Biochemist: How does a small binder grip a site where greasy side chains lie among polar and acidic ones? The target is a SnoaL-like domain-containing protein from Agromyces.

Target sequence: MAIESNALHEFFGRYGAALENFDARTSAALWGAPRAMLSDAFAGALGSDDEVEAALEQSYPLYRQLGLAGVEFDVLEEVPITEHITRARIRWHFLDADGERMSRSDYEYYVQRGDDGELTVRFALGIDDAEQLAALMHRKGLDVPS

Starting binder: MTKEEFRKILIERLENLARDAKKFGKPKETVEYYEDLAKYVKDNPDLTGQELFEIYVNNVPDIH

Predicted complex (target, then binder):
């Protein structure tokens, strides 16, 4: 039986809550091992839980300075690949303190269900994160190409 | 965000990447790369916002 859609939505709900609370430890725990990420700007194994936690924690100062106060998401696609692996296409909405969307970022994730029924991310593909960050920083007064 | 605010964030991120590369046993060349890049940004306060942003996106993975 494939991963149920409501379990997937609950998983990304926990993921989004960890992002909006700048909770690197909880975010890292949502990744399983081994794990990797790919984008047009990056390719690499993410290493241990401690390495993922460190990497996540290091990204927070920029997003704090940009005014990130909330995270919502849409599940754009759910594609069962095998019984225990689903590919999900997610659109993250990054919100300011007024609840207005200041940026978005599209990602694709391979989510695996373990023997205990717990879901983890094994692979992520960043779709437009650098492009969207450039546009946000331009709107916030940094002179970058948008 | 001002250019100087972003410059400070970038320097700290690159220093932390160097520290973490050493902590997690990456090749010496990787540690030195991040150390040298952090020093370059420190030594060049006149880098533009565009130049700072290009350094960020090409060297600093953001994970969501």
């Amino acid at each position: 039986m494939a991963i149920e859609s409501n379990a997937l939505h609950e998983f990304f709900g926990r993921y989004g809550a960890a992002l909006e609370n700048f909770d690197a430890r909880t975010s890292a725990a949502l990744w399983g091992a081994p794990r990797a990420m790919l984008s047009d700007a990056f390719a690499g194994a993410l290493g241990s839980d401690d390495e993922v936690e460190a990497a996540l924690e290091q990204s927070y100062p920029l997003y704090r300075q940009l005014g990130l106060a909330g995270v919502e998401f849409d599940v754009l696609e759910e594609v069962p690949i095998t019984e225990h692996i689903t590919r999900a296409r997610i659109r993250w909405h990054f919100l300011d303190a007024d609840g207005e969307r200041m940026s978005r970022s599209d990602y694709e994730y391979y989510v695996q269900r373990g023997d205990d029924g717990e879901l983890t991310v094994r692979f992520a593909l960043g779709i437009d994160d650098a492009e969207q960050l450039a546009a946000l920083m331009h709107r916030k007064g940094l002179d970058v190409p948008s | 965000m001002t250019k100087e605010e972003f410059r400070k964030i970038l320097i700290e991120r690159l220093e932390n990447l160097a520290r973490d590369a050493k902590k997690f046993g990456k090749p010496k060349e990787t540690v030195e790369y991040y150390e040298d890049l952090a020093k370059y940004v420190k030594d060049n306060p006149d880098l533009t916002g565009q130049e700072l942003f290009e350094i960020y996106v090409n060297n600093v993975p953001d994970i969501h």

Structural biologist: It has to cover nonpolar surface without stranding polar groups. The binder's helix 1 runs along the target's Glu51 to Gln65, helix 3 meets the target's Leu133 and Met137, and the tail reaches a group of tyrosines near the target's Asp129. All structures and binding changes here are computed, and none is checked by experiment.

Biochemist: The first trial combines Leu17Ala in helix 1 with His64Leu at the tail's tip. What happens?

Structural biologist: Predicted binding is improved, making this the baseline. Neither residue at binder position 17 holds a steady target contact. Leu64 gives up histidine's hydrogen bonds to the target's Tyr63, Tyr109 and Asp129, and rests against Leu19 and Tyr63. A nonpolar tip may suit this pocket, though the mutations are not separated.

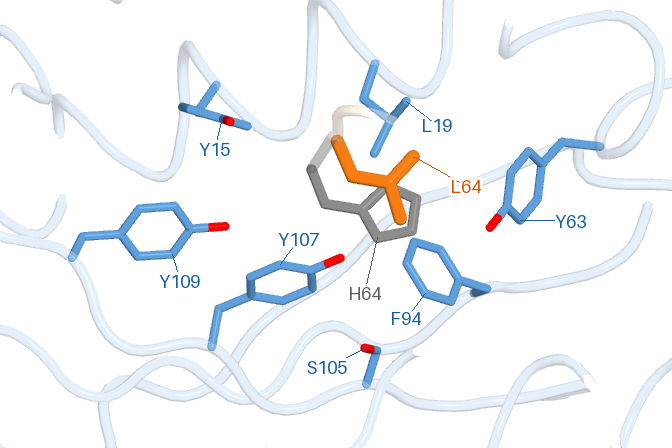
His64Leu near the target's Tyr15, Leu19 and Tyr63, with the old side chain gray, the new one orange and target residues blue. Throughout, dashed lines are the polar contacts of just the one model drawn; only those that persist from model to model count as bonds in the text.

Biochemist: What about Asp62Asn in the tail?

Structural biologist: It comes out ahead in the prediction and is carried forward. Like aspartate, asparagine hydrogen-bonds to the target's Tyr63, and the binder's Ile63 gains contact with the target's Trp31. Removing a negative charge near the target's Asp129 may help in this setting.

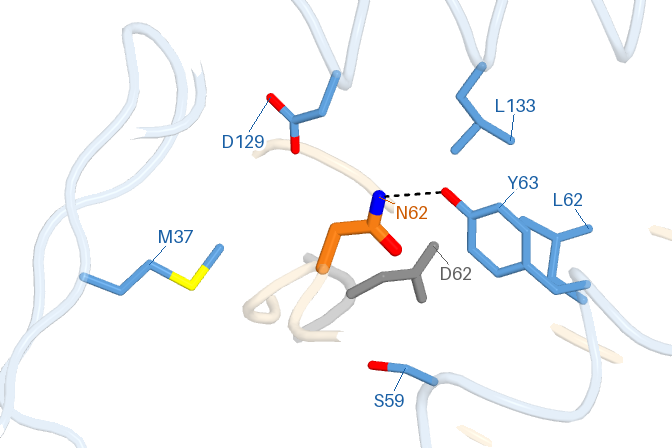
Asp62Asn with the target's Ser59, Tyr63 and Asp129.

Biochemist: And Arg13His in helix 1, with Asn62Met and Ile63Trp?

Structural biologist: Predicted binding is greatly reduced. His13 loses arginine's hydrogen bonds to the target's Gln58 backbone and Ser59, and Met62 loses the bond to the target's Tyr63. Ile63 nestles among the target's Trp31, Met37, Leu46, Ala55 and Leu56, whereas tryptophan keeps only Met37, perhaps being too bulky.

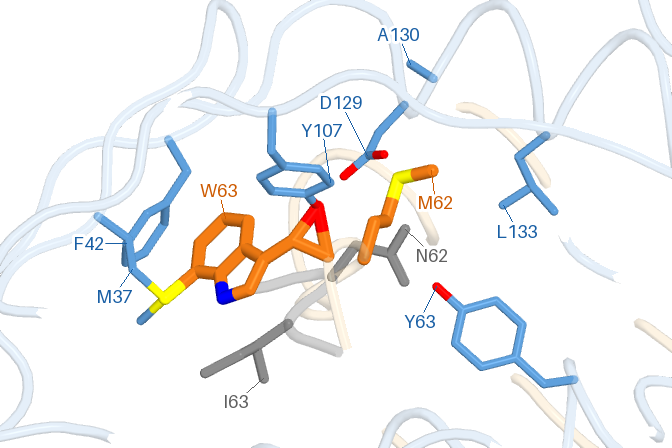
Ile63Trp and Asn62Met with the target's Met37, Tyr63 and Asp129.

Biochemist: How do Ile9Ser in helix 1, Phe53His in helix 3 and Leu64Ile fare?

Structural biologist: They come out far behind in the prediction. Ser9 hydrogen-bonds to the target's Gln65 but leaves Leu62. Phe53 covers the target's Leu133, Ala134, Met137 and Val144, while histidine lets go of Leu133 and Val144. Ile64 stays in the aromatic pocket, so I suspect the lost nonpolar cover elsewhere.

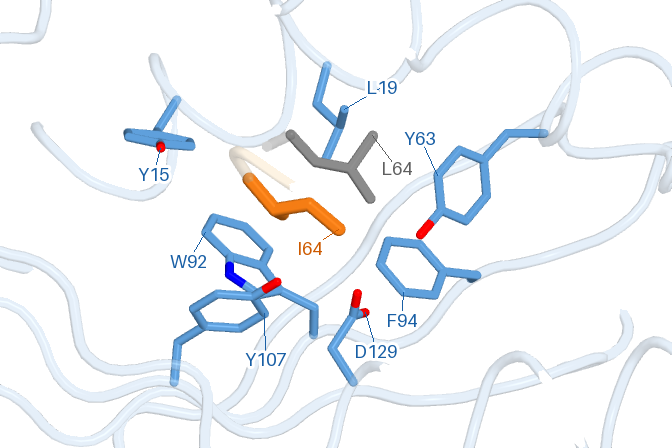
Leu64Ile among the target's Tyr15, Leu19, Trp92 and Phe94.

Biochemist: Suppose we take Arg13Gln, Phe53Arg and Ile63His.

Structural biologist: Predicted binding is sharply reduced. Arg53 forms a salt bridge with the target's Asp143 but abandons Leu133 and Val144. Gln13 lacks arginine's hydrogen bonds, and His63 loses the target's Trp31 and Leu46. The new ion pair seems a poor return for putting polar groups on greasy surfaces.

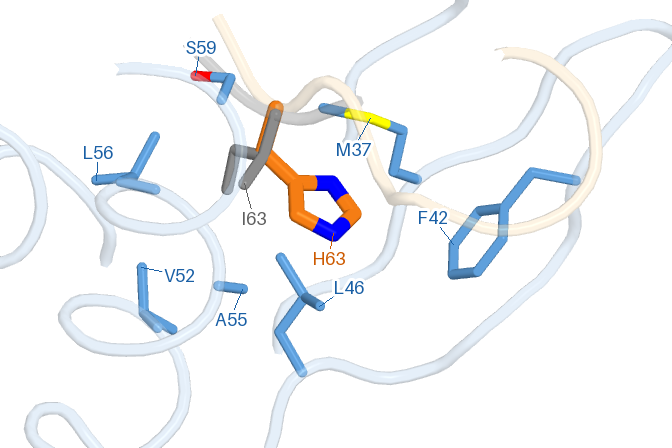
Ile63His with the target's Met37, Phe42, Leu46 and Leu56.

Biochemist: What of Met1His at the N-terminus, with Phe53Met and Asn58Leu in helix 3?

Structural biologist: The prediction puts them far behind. His1 hydrogen-bonds to the target's Gln65 but loses methionine's contacts with Leu62, Leu66 and Lys140. Leu58 settles against the target's Ala41. Met53 also misses the target's Leu133 and Val144, hinting that greasiness without the ring's shape is insufficient.

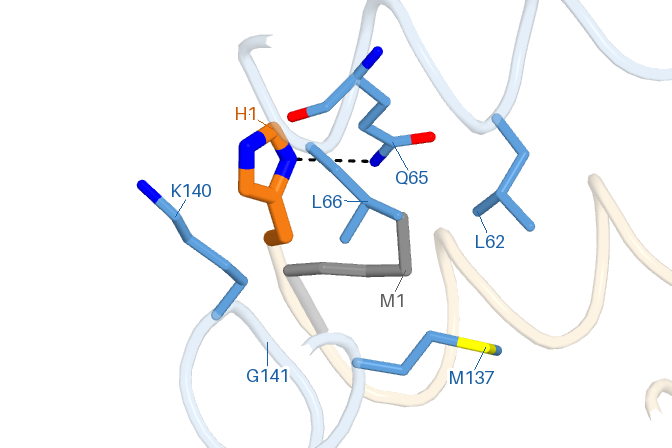
Met1His with the target's Leu62, Gln65, Leu66 and Lys140.

Biochemist: Now Lys26Tyr, in the loop after helix 1, with Asn62Asp?

Structural biologist: Predicted binding is reduced. Tyr26 replaces a salt bridge to the target's Glu51 with a hydrogen bond and close contact. Asp62 keeps its bond to the target's Tyr63 but restores the charge, and the binder's Ile63 loses the target's Trp31. That mirrors the earlier Asp62Asn result.

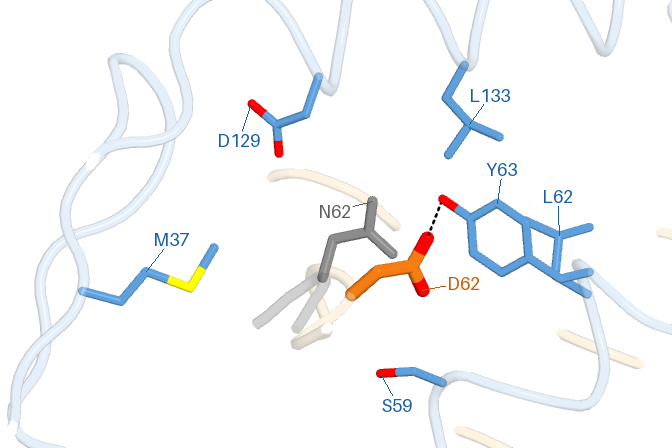
Asn62Asp with the target's Ser59, Tyr63 and Asp129.

Biochemist: How about Thr2Val near the N-terminus, with Phe53Asn?

Structural biologist: That pair falls far behind in the prediction. Thr2 only grazes the target's Leu142, and valine has no lasting contact. Asn53 hydrogen-bonds to the target's Ala134 backbone but leaves Leu133 and Val144. Losing the ring is the likelier cause, since binder position 2 contributes so little contact.

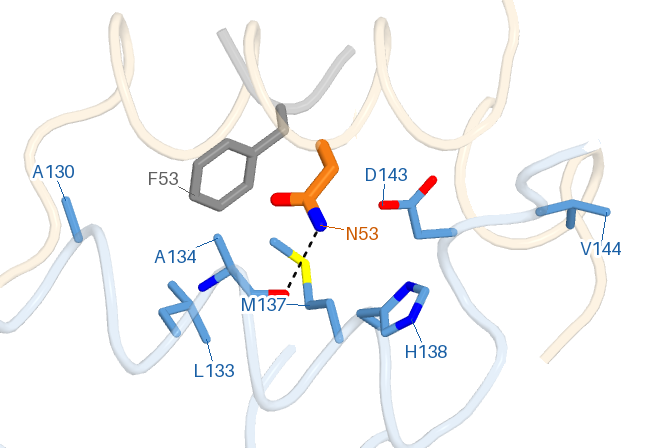
Phe53Asn with the target's Leu133, Ala134, Met137 and Val144.

Biochemist: What does Pro61Ala do in the tail?

Structural biologist: It comes out behind in the prediction. Proline leans against the target's Phe42, while alanine finds no steady partner, and the binder's Asn62 loses its bond to the target's Tyr63. Alanine may be too small to fill this spot and hold the tail in position.

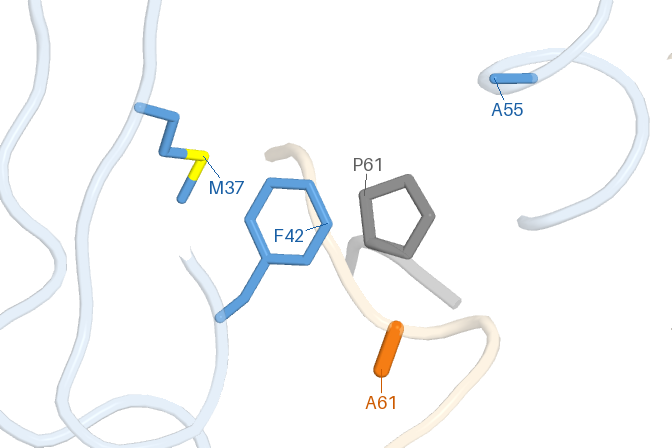
Pro61Ala with the target's Met37, Phe42 and Ala55.

Biochemist: And Lys26Tyr alone?

Structural biologist: Predicted binding is essentially unchanged, so the baseline stays. Tyrosine's hydrogen bond and contact with the target's Glu51 appear to be worth about as much as lysine's salt bridge. This points to Asn62Asp as the cost in their earlier pairing.

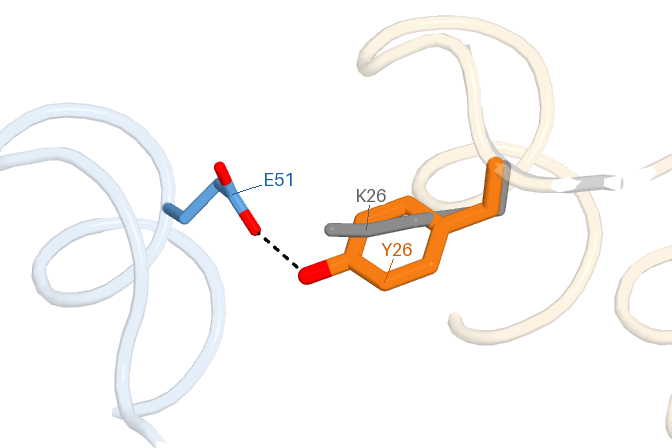
Lys26Tyr beside the target's Glu51.

Biochemist: What if Lys26Tyr is joined by Asp20Leu in helix 1?

Structural biologist: Then predicted binding is reduced. Tyr26 meets the target's Glu51 as before. Leu20 touches the target's Ala54 and Gln58 but cannot make aspartate's hydrogen bond to Gln58. With Lys26Tyr neutral alone, losing that bond is a plausible explanation.

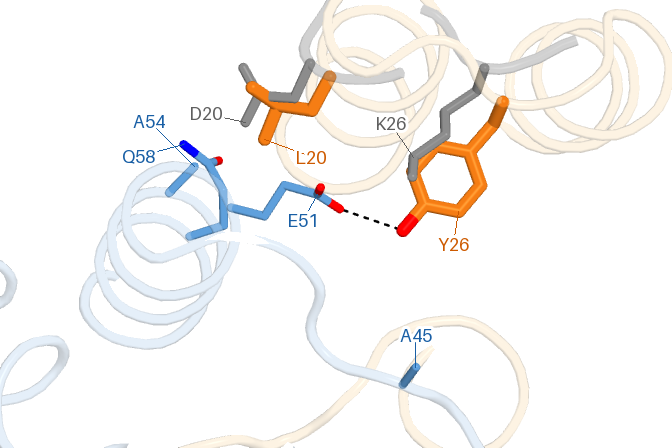
Asp20Leu and Lys26Tyr with the target's Glu51, Ala54 and Gln58.

Biochemist: Take Phe53Gly and Tyr56Phe, both in helix 3.

Structural biologist: They come out far behind in the prediction. Phe56 keeps the target's Leu62 and adds Leu133, but Gly53 merely brushes the target's Val144 and Pro145. The binder's Phe6 and Ile9 also lose the target's Leu62. Glycine probably leaves a hole and may loosen the helix.

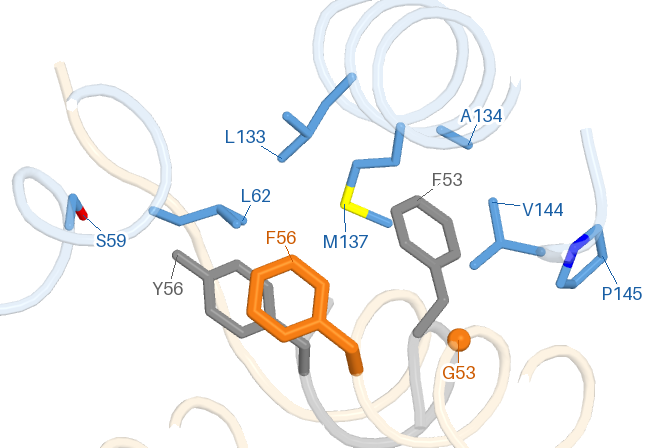
Phe53Gly and Tyr56Phe with the target's Leu62, Leu133, Met137 and Val144.

Biochemist: How does a trial of Asn16Ser in helix 1, Phe53Val and Asn58Gln go?

Structural biologist: Predicted binding is much reduced. Ser16 still touches the target's Gln58, and the binder's Gln58 skims the target's Ala41 just as asparagine does. Val53 keeps the target's Ala134 and Met137 but seems too short to reach Leu133 and Val144.

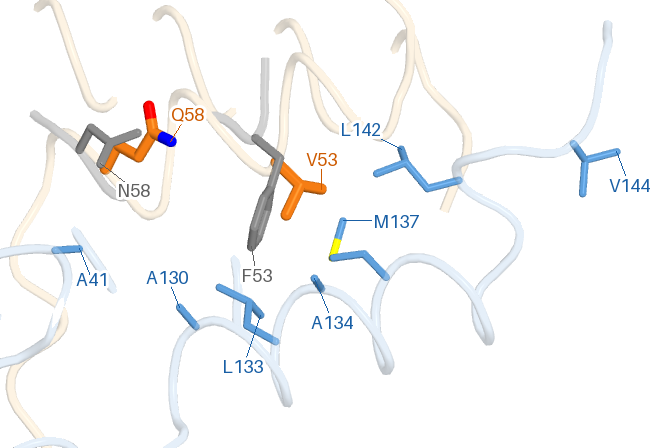
Phe53Val and Asn58Gln with the target's Ala41, Leu133, Met137 and Val144.

Biochemist: And Met1Trp, with Glu5Asn in helix 1 and Pro61Ile?

Structural biologist: The prediction leaves them far behind. Trp1 keeps methionine's partners and adds the target's Met137, Asn5 loses a faint touch on the target's Gln65, and Ile61 still meets the target's Phe42. Those contacts hardly explain the drop. The binder's Ile63 does lose the target's Met37 and Leu46, so the tail may sit less well without proline.

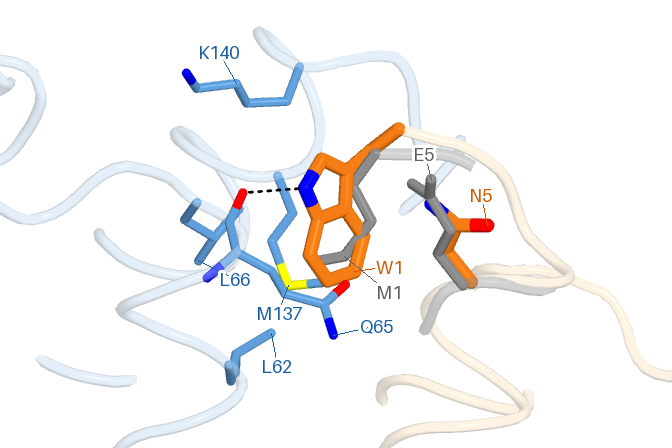
Met1Trp and Glu5Asn with the target's Leu62, Gln65 and Met137.

Biochemist: What about Lys26Tyr and Asn62Asp with Val60Phe in the tail?

Structural biologist: Predicted binding is improved, and this becomes the baseline. The same design without Val60Phe comes out behind, so phenylalanine makes the difference in this combination. Yet it has no steady target contact, whereas valine grazes the target's Phe42. Its effect may be indirect: Asp62 gains a backbone hydrogen bond to the target's Tyr107 despite lying near Asp129, and the binder's Ile63 gains one to the target's Tyr15. Tyr26 again bonds to the target's Glu51.

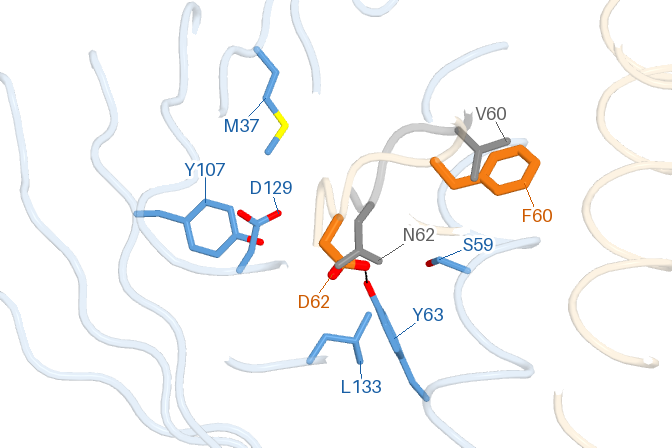
Asn62Asp and Val60Phe with the target's Tyr63, Tyr107 and Asp129.

Biochemist: How do Val57Ser in helix 3 and Pro61Lys compare?

Structural biologist: Predicted binding is about level, and the baseline is kept. Ser57 sheds only faint contacts. Lys61 preserves proline's contacts with the target's Met37 and Phe42, adding a hydrogen bond to Ser39 and a salt bridge with Asp129. The binder's Asp62 loses its bond to the target's Tyr107, so gains and losses may cancel.

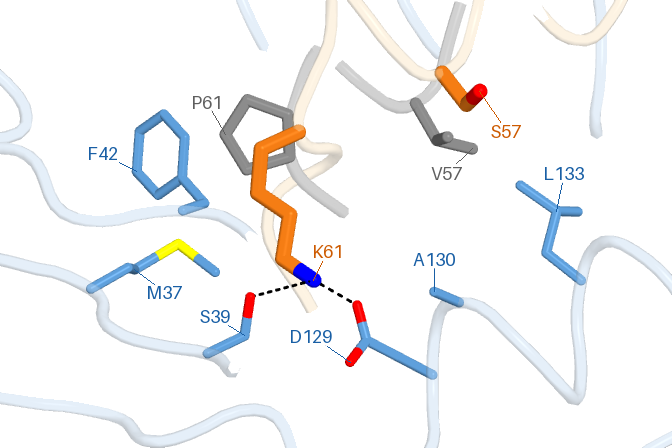
Pro61Lys and Val57Ser with the target's Met37, Ser39, Phe42 and Asp129.

Biochemist: And Glu5Asp, Asn16His and Phe53Glu?

Structural biologist: They come out far behind in the prediction. His16 gains a hydrogen bond to the target's Gln58, while the shorter Asp5 loses one to the target's Gln65. Glu53 brings charge to a nonpolar patch and loses the target's Leu133 and Val144, and the binder's Gln50 loses its backbone bond to the target's Asp143.

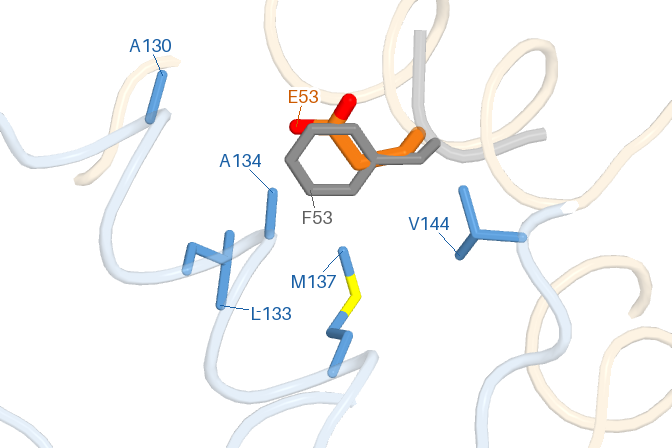
Phe53Glu with the target's Leu133, Ala134, Met137 and Val144.

Biochemist: Which design is best overall?

Structural biologist: The baseline carrying Leu17Ala, Lys26Tyr, Val60Phe and His64Leu, with position 62 back at aspartate. It is far ahead of the start in predicted binding, with a confidently modelled interface.

Final binder: MTKEEFRKILIERLENAARDAKKFGYPKETVEYYEDLAKYVKDNPDLTGQELFEIYVNNFPDIL

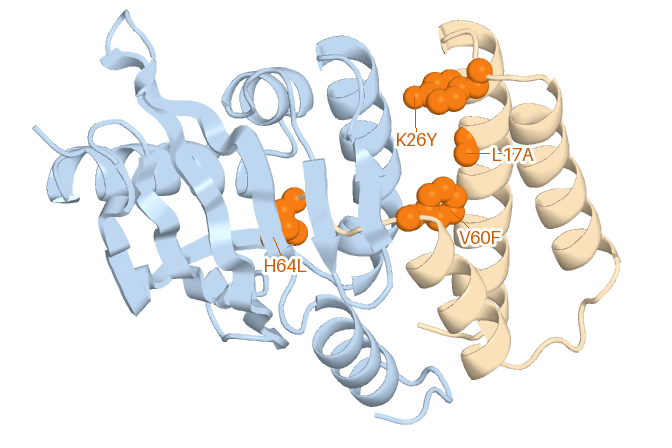
The final complex, with the target pale blue, the binder pale orange and side chains that differ from the start as orange spheres.

Biochemist: So what does this target want from a binder?

Structural biologist: The predictions favor Phe53 across the target's Leu133, Ala134, Met137 and Val144. Every design replacing it falls far behind, although each carries other mutations too. They also favor aliphatic side chains in the tail: Ile63 against the target's Trp31, Leu46 and Leu56, and Leu64 against its Leu19 and surrounding aromatics. Binder position 61 seems to need enough side chain to cover the target's Phe42, with proline the safest choice. At binder position 62, asparagine does better alongside Val60, but the best design pairs aspartate with Phe60.

The binder's Met1, Phe6 and Ile9 supply nonpolar cover around the target's Leu62. Polar partners suit the target's Gln58, namely the binder's Arg13 and Asp20, while either lysine or tyrosine at binder position 26 serves the target's Glu51. The predictions argue against shrinking the nonpolar anchors, putting tryptophan or histidine at binder position 63, and trading a snug greasy contact for a hydrogen bond or salt bridge.